# Designing a minibinder against a NO VEIN C-terminal domain protein

The target is a Protein NO VEIN C-terminal domain-containing protein from Pseudomonadota, possibly one domain of it. Its site combines a helical surface with neighbouring loops.

Target sequence: MRFLPPPTHSNARPLPEIGGMAAIAKKYQEVRCGRARRAQPGSGKAGEQRVLAHERVALLSAGRTDLVNGICWVPTSTATRPTCDIRSFDADDRNRLIEVKTTNGWERTPFHVTRNELTVADERRDEWCLVRLWNFAREPKAFELRPPLEARVSLVATSFQANFL

Starting minibinder, 75 residues: SGKSLEELRADRLRALRNDSTELKELHRMGTQSLERYEAAGDDSPQAQRNMAMMREIIRKIGEDAEEVAAEIAAQ

Predicted structure:
Amino acid sequence: MRFLPPPTHSNARPLPEIGGMAAIAKKYQEVRCGRARRAQPGSGKAGEQRVLAHERVALLSAGRTDLVNGICWVPTSTATRPTCDIRSFDADDRNRLIEVKTTNGWERTPFHVTRNELTVADERRDEWCLVRLWNFAREPKAFELRPPLEARVSLVATSFQANFL
Amino acid sequence: SGKSLEELRADRLRALRNDSTELKELHRMGTQSLERYEAAGDDSPQAQRNMAMMREIIRKIGEDAEEVAAEIAAQ
């Protein structure tokens, strides 16, 4: 699996009243969202397994066999919310807290992050990263994003939880 | 499910072709809108920012159209 530079990002404002461009941009985002939904794999576990294998190889290649056994694939069945999908290390003994987001779609395919994931990214800035796997069903490719995520992507709220108290 | 492999493959191709058609139309419409805006001759700083934003959206739509076309060809 090959790591590539992340895609470029800019924060462009919407154009609501310019020759129908607001309507065009809205419809374009609808097309993108539909494509992203159809490109999601049935489970993220295969992507996590592939990142786990990559992390093991990276540490072995760096001569850090002593860290390889410390790599942890965090189980989703814990009673508490985990801080990441994989806890690994860099070659300098620093923690790597890895959140994995997998798609069968293209490099710029939208992905979802939860509020908890954003909180961990902010609280553990020096240790946290997001690994994006794309083109996964054909020839898996990856890039890494580090906090702050707001500098790397545009975040748009898409859902709310409703509670009775 | 009740769908054969051939039906699933056909559904996927149909979705890709629909996406391609939509993206090409959006690209055409955006390009046409930019051309009209440029023809108006407004050189103000706001007009320059607007045209830059329009060009970027058109560019993104074009990139997506090319990616969908490549995916169709890979089927």

Two binder helices face target Met21, Ile24, Tyr28 and Val31, which are bordered by the positively charged Lys27, Arg32, Arg35 and Arg38. Below, target residues are always marked as such; all others belong to the binder.

All structures and outcomes here are computed predictions, and real binding may differ. Each round makes replacements in the working design, the best so far.

## Round 1

Glu22 pairs with target Lys27, Met29 touches target Ile24, Glu56 grazes target Ser10, and Asp64 bonds with target Tyr28, Arg32 and Arg35. What does Glu22→Asp/Met29→Leu/Glu56→Ile/Asp64→Ile do?

Result: The variant is a far poorer predicted binder, with no reliable placement. Isoleucine cannot make Asp64's hydrogen bond or salt bridges, which may contribute.

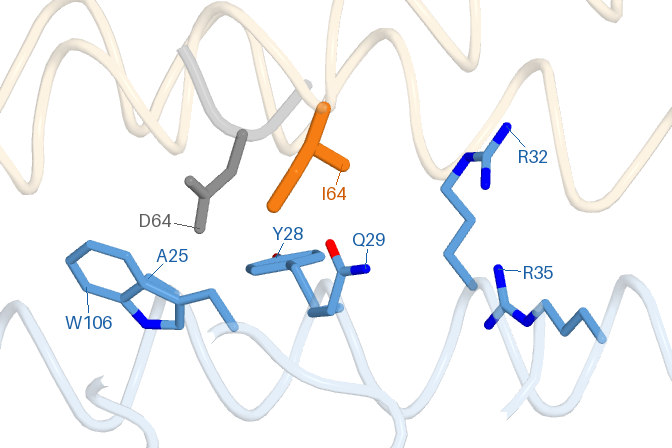
Asp64→Ile near target Tyr28, Arg32 and Arg35, with the old side chain gray, the new one orange and target residues blue. Here and below, any dashes link polar atoms that lie close in one sampled model; the description keeps to bonds found in a majority of the models.

## Round 2

Ala15 touches target Arg38, Leu23 target Tyr28 and Val31, and Ile57 target Met21, while Glu71 pairs with target Arg138. How does Ala15→Glu/Leu23→Phe/Ile57→Phe/Glu71→Asp fare?

Result: It comes out ahead in the prediction and becomes the working design. Phe23 additionally reaches target Arg32 and Arg35, and Phe57 spans target Leu15, Met21, Ile24, Ala25 and Tyr28. Glu15 forms a salt bridge with target Arg38, and Asp71 adds bonds to target Arg35 and Trp106. Fuller packing and charge pairing could both help.

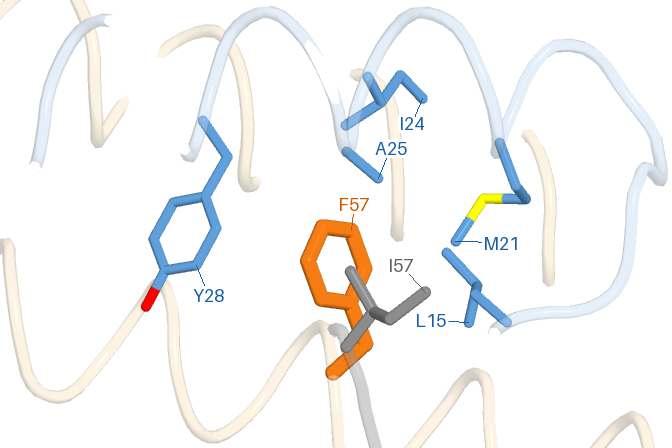
Ile57→Phe among target Leu15, Met21, Ile24, Ala25 and Tyr28.

## Round 3

Phe23 and Phe57 both lie against the target helix carrying Tyr28. What happens when Phe23→Leu/Phe57→Ile restores the original residues?

Result: This is a poorer predicted binder. Leu23 loses target Arg32 and Arg35, and Ile57 keeps only target Leu15 and Met21. The rings therefore help as a pair, probably by covering more surface, though their separate shares are unknown.

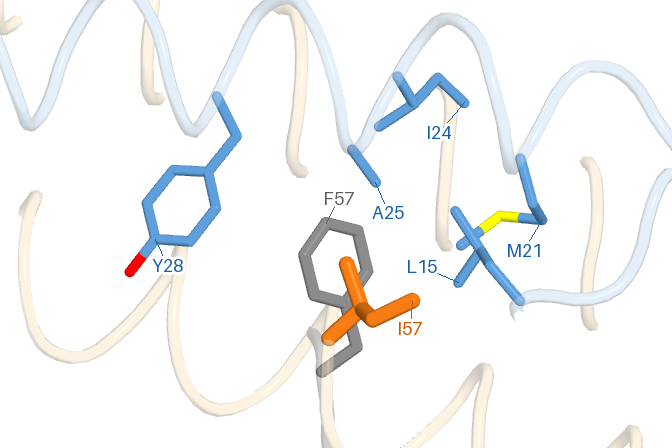
Phe57→Ile beside target Leu15, Met21 and Tyr28.

## Round 4

Leu26 rests against target Ile24, Lys27 and Tyr28, and Asp64 bonds with target Tyr28 and Arg32. What follows from Leu26→Ile/Asp64→Leu?

Result: The design comes out far behind in the prediction, its position uncertain. Leucine cannot supply Asp64's polar bonds, and different branching at 26 may disturb packing.

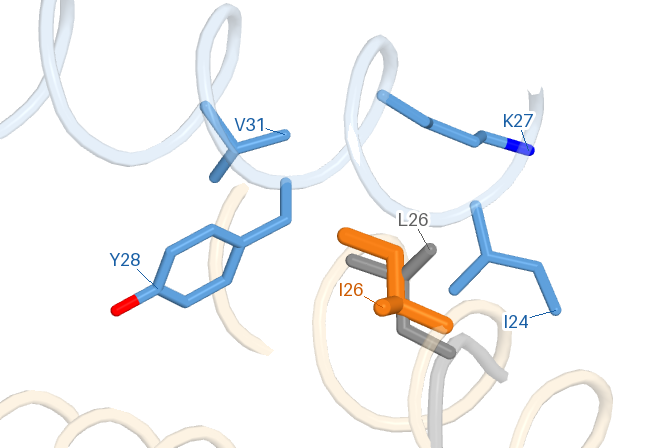
Leu26→Ile beside target Ile24, Lys27 and Tyr28.

## Round 5

Lys60 grazes target Tyr28, to which Asp64 hydrogen-bonds. Ala70 touches target Trp106, and Asp71 links target Arg35, Trp106 and Arg138. What about Lys60→His/Asp64→Ala/Ala70→Met/Asp71→Glu?

Result: It is a far poorer predicted binder. His60 gains a hydrogen bond to target Arg108, but Ala64 and Met70 make little contact, and Glu71 retains only target Arg35. The lost polar network probably outweighs the gain.

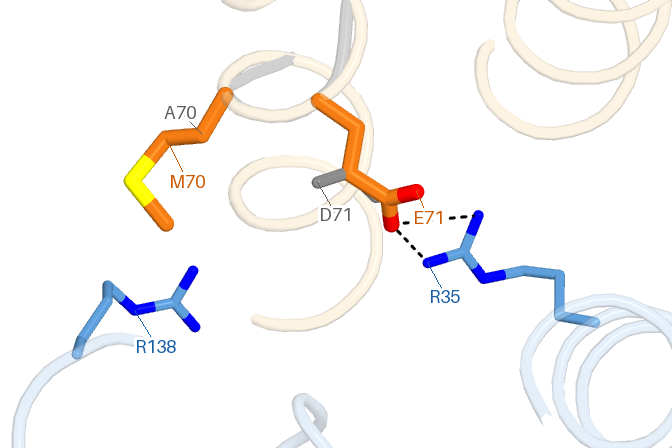
Asp71→Glu/Ala70→Met with target Arg35 and Arg138.

## Round 6

Met53 lies against target Arg13 and Pro16, and Val68 against target Arg35. How does Met53→Val/Val68→Phe compare?

Result: It falls far behind in the prediction. The binder shifts, with Val53 meeting target Ala12 and Arg108, Phe68 meeting target Arg138, and Glu15 leaving target Arg38. The altered side-chain sizes may not fit the earlier arrangement.

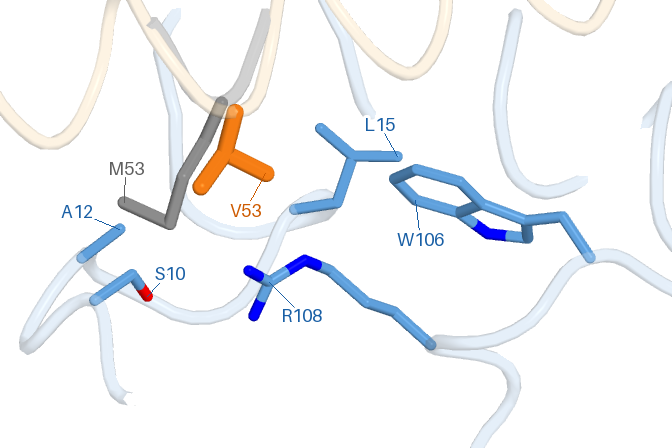
Met53→Val with target Ala12, Leu15 and Arg108.

## Round 7

Met29 touches target Ile24, Ser33 hydrogen-bonds to target Gly19's backbone, Phe57 covers the hydrophobic patch around target Met21, and Val68 touches target Arg35. What does Met29→Gln/Ser33→Val/Phe57→Ile/Val68→Glu change?

Result: A far poorer predicted binder emerges. Gln29 keeps its contact and Glu68 pairs with target Arg35, but Val33 loses the hydrogen bond and Ile57 reaches only target Leu15. Those losses plausibly dominate.

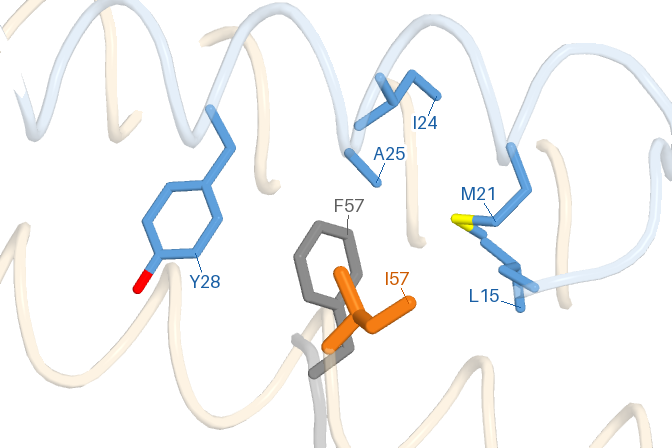
Phe57→Ile with target Leu15, Met21 and Ile24.

## Round 8

Asp64 pairs with target Arg32, and Val68, one turn along, meets target Arg35. What comes of Asp64→Arg/Val68→Pro?

Result: The variant comes out far behind in the prediction and cannot be placed confidently. Arginine probably repels the target's arginines, while proline may disrupt the second helix.

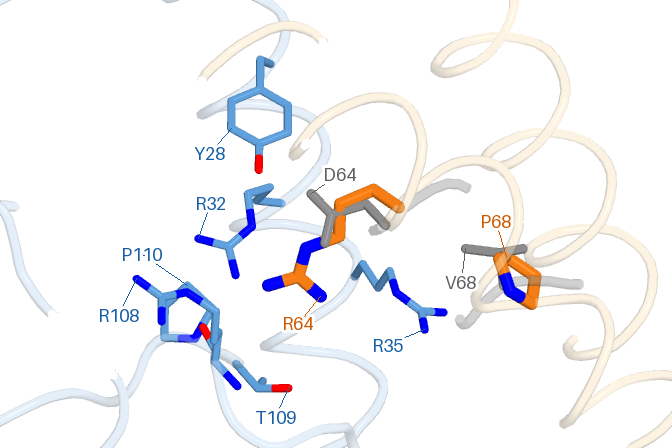
Asp64→Arg/Val68→Pro with target Tyr28, Arg32 and Arg35.

## Round 9

Asp19 touches target Arg35 and pairs with target Arg38, while Arg36 only brushes target Gly19. How does Asp19→Glu/Arg36→His fare?

Result: It is a better predicted binder and becomes the working design. Glu19 forms salt bridges with both arginines, although Glu15 loses its own, and His36 has no lasting contact. Glutamate's extra reach is a likely reason, but neither replacement is tested alone.

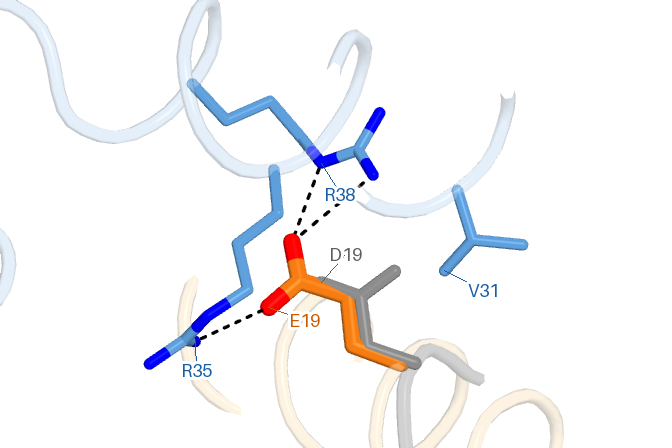
Asp19→Glu beside target Val31, Arg35 and Arg38.

## Round 10

Tyr37 rests on target Ile18, and Lys60 skims target Tyr28. What does Tyr37→Leu/Lys60→Phe do?

Result: In the prediction it comes out far behind. Leu37 keeps its contact and Phe60 reaches target Gly105, Trp106, Trp134 and Asn135, but Ser33 loses target Met21. The new ring may draw the binder away from its earlier fit.

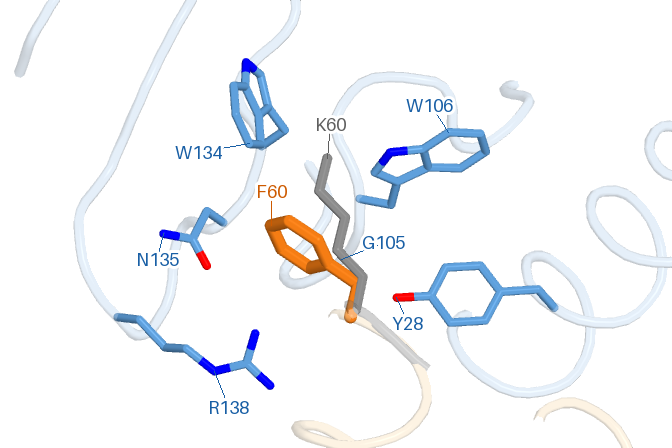
Lys60→Phe with target Gly105, Trp106, Trp134 and Asn135.

## Round 11

Glu19 bridges target Arg35 and Arg38, and Val68 also touches the former. What happens with Glu19→Ile/Val68→Ile?

Result: This is a far poorer predicted binder, lacking a dependable bound position. Removing the charge behind two salt bridges is a plausible cause, though extra bulk at 68 may contribute.

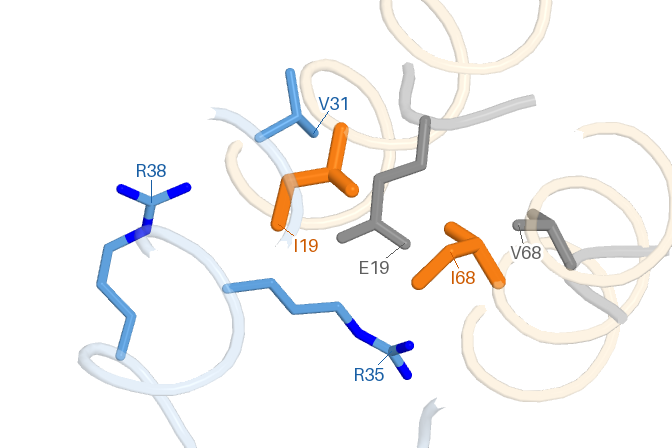
Glu19→Ile/Val68→Ile near target Val31, Arg35 and Arg38.

## Round 12

Leu16 grazes target Arg35, Leu26 and Asp64 share target Tyr28, and Glu67 touches target Trp106. How does Leu16→Tyr/Leu26→Phe/Asp64→Ser/Glu67→Asp compare?

Result: It ends far behind in the prediction. Tyr16 stays peripheral, Phe26 adds target Val31, and Asp67 gains a backbone hydrogen bond with target Trp106. Ser64 still hydrogen-bonds to target Tyr28, but the salt bridges to target Arg32 and Lys27 disappear, suggesting that charge pairing matters here.

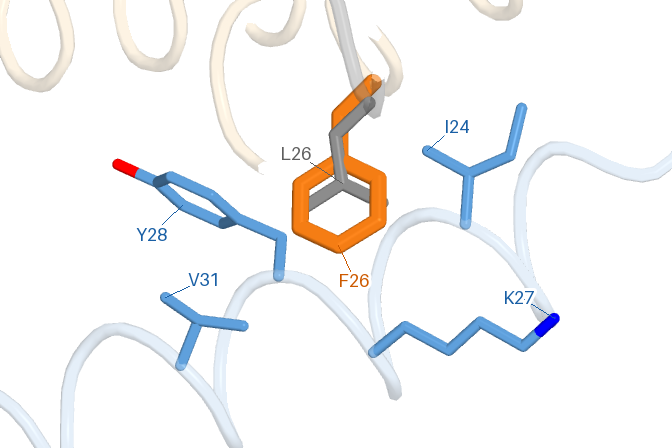
Leu26→Phe among target Ile24, Lys27, Tyr28 and Val31.

## Round 13

Leu26 and, faintly, Lys60 touch target Tyr28. Met53 lies along target Arg13, Leu15 and Pro16, and Val68 meets target Arg35. What about Leu26→Tyr/Met53→Asp/Lys60→Pro/Val68→Leu?

Result: The variant is a far poorer predicted binder, with no trustworthy interface. A proline within a helix and a charge beside nonpolar loop residues are both plausible liabilities.

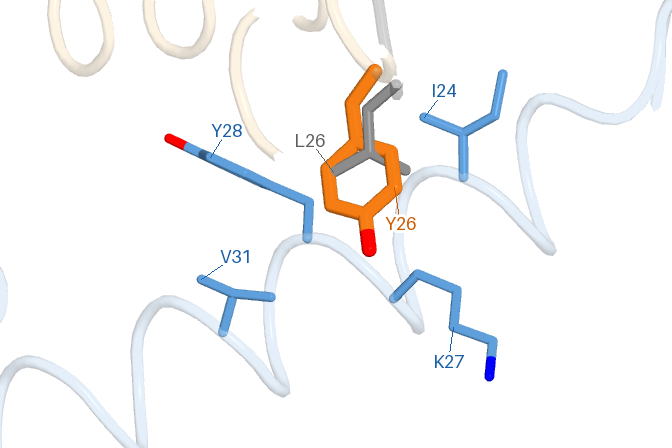
Leu26→Tyr beside target Ile24, Lys27 and Tyr28.

## Round 14

Glu19 pairs with target Arg35 and Arg38, Ser33 bonds to target Gly19, Phe57 covers the hydrophobic patch, and Lys60 grazes target Tyr28. What follows from Glu19→Lys/Ser33→Gly/Phe57→Trp/Lys60→Ile?

Result: It comes out far behind in the prediction, its placement unresolved. Charge reversal at 19, the missing hydroxyl at 33 or an oversized ring at 57 could each be responsible.

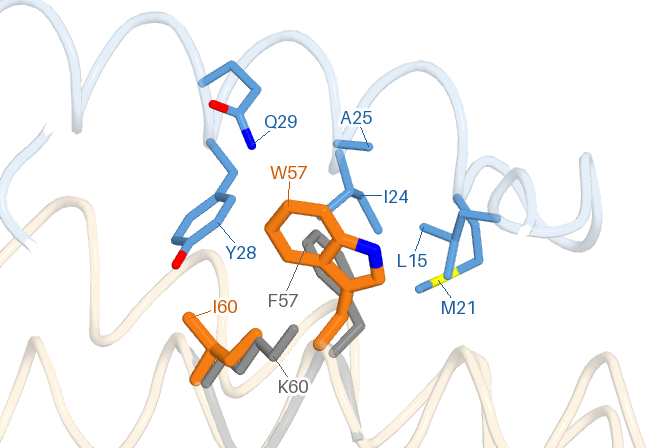
Phe57→Trp/Lys60→Ile with target Met21, Ala25 and Tyr28.

## Round 15

Leu26 sits against target Ile24, Lys27 and Tyr28, and Val68 against target Arg35. What does Leu26→Met/Val68→Asn do?

Result: It yields a far poorer predicted binder with no settled position, so contacts offer no explanation. Flexible methionine or polar asparagine may pack less well.

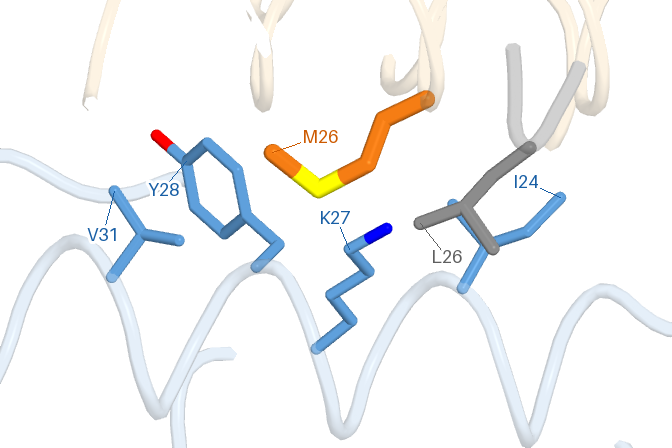
Leu26→Met near target Ile24, Lys27 and Tyr28.

## Round 16

Glu22 pairs with target Lys27, and Asp71 links target Arg35, Trp106 and Arg138. How does Glu22→Tyr/Asp71→Trp fare?

Result: The prediction puts it far behind, without a reliable complex. Exchanging two acids for bulky neutral rings probably deprives the target's positive charges of partners.

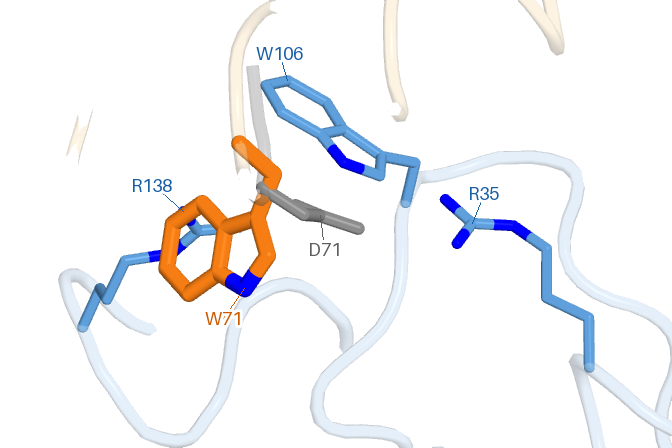
Asp71→Trp with target Arg35, Trp106 and Arg138.

## Round 17

Leu26 and Phe57 share target Ile24 and Tyr28, Lys60 skims that tyrosine, and Ala74 grazes target Arg138. What comes of Leu26→Tyr/Phe57→Leu/Lys60→Leu/Ala74→Thr?

Result: It is a far poorer predicted binder. Leu57 and Leu60 reach target Trp106, while Thr74 has no stable contact. Positions 26 and 57 both lose target Ile24 and Glu22 loses its salt bridge, suggesting a looser fit on the target helix.

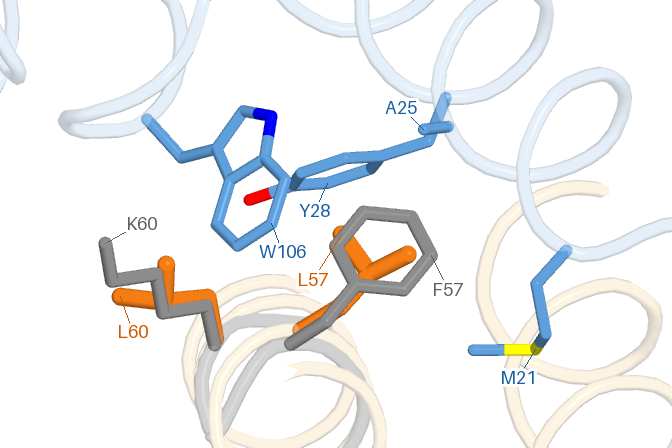
Phe57→Leu/Lys60→Leu with target Met21, Ala25, Tyr28 and Trp106.

## What does this target want from a binder?

The best design is that of round 9, carrying Ala15→Glu/Asp19→Glu/Leu23→Phe/Arg36→His/Ile57→Phe/Glu71→Asp. It is a far better predicted binder than the start, with a confidently modelled interface.

Final sequence: SGKSLEELRADRLRELRNESTEFKELHRMGTQSLEHYEAAGDDSPQAQRNMAMMREFIRKIGEDAEEVAADIAAQ

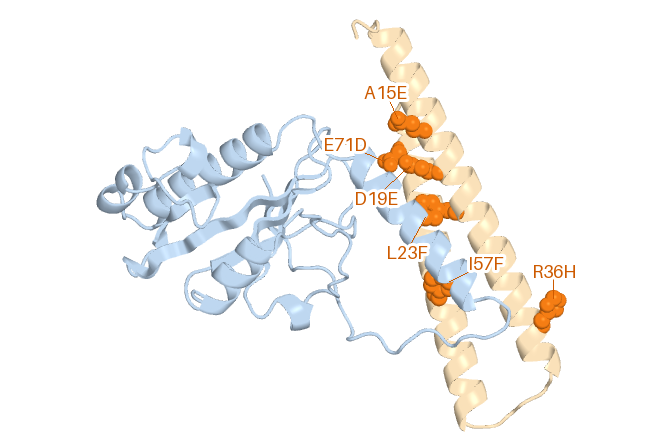
The final complex, with the target pale blue, the binder pale orange and side chains that differ from the start as orange spheres.

The predictions favor a hydrophobic centre, with Phe23, Leu26, Phe57 and Ile61 gathered around target Tyr28. The two phenylalanines have the most direct support, having been reverted together. Nearby, Met53 covers the target's N-terminal loop, and the small, polar Ser33 bonds to its backbone.

Around that centre, they favor acids facing positive charges: Glu19 for target Arg35 and Arg38, Glu22 for target Lys27, Asp64 for target Arg32, and Asp71 for target Arg35 and Arg138. The two aspartates also hydrogen-bond to target Tyr28 and Trp106, respectively.

Every variant replacing Leu26, Lys60, Asp64 or Val68 falls far behind, although always alongside other changes. The predictions argue against removing the paired acids, putting proline in the second helix, or gaining contacts near target Trp106 and Arg108 at the expense of the central packing and salt bridges.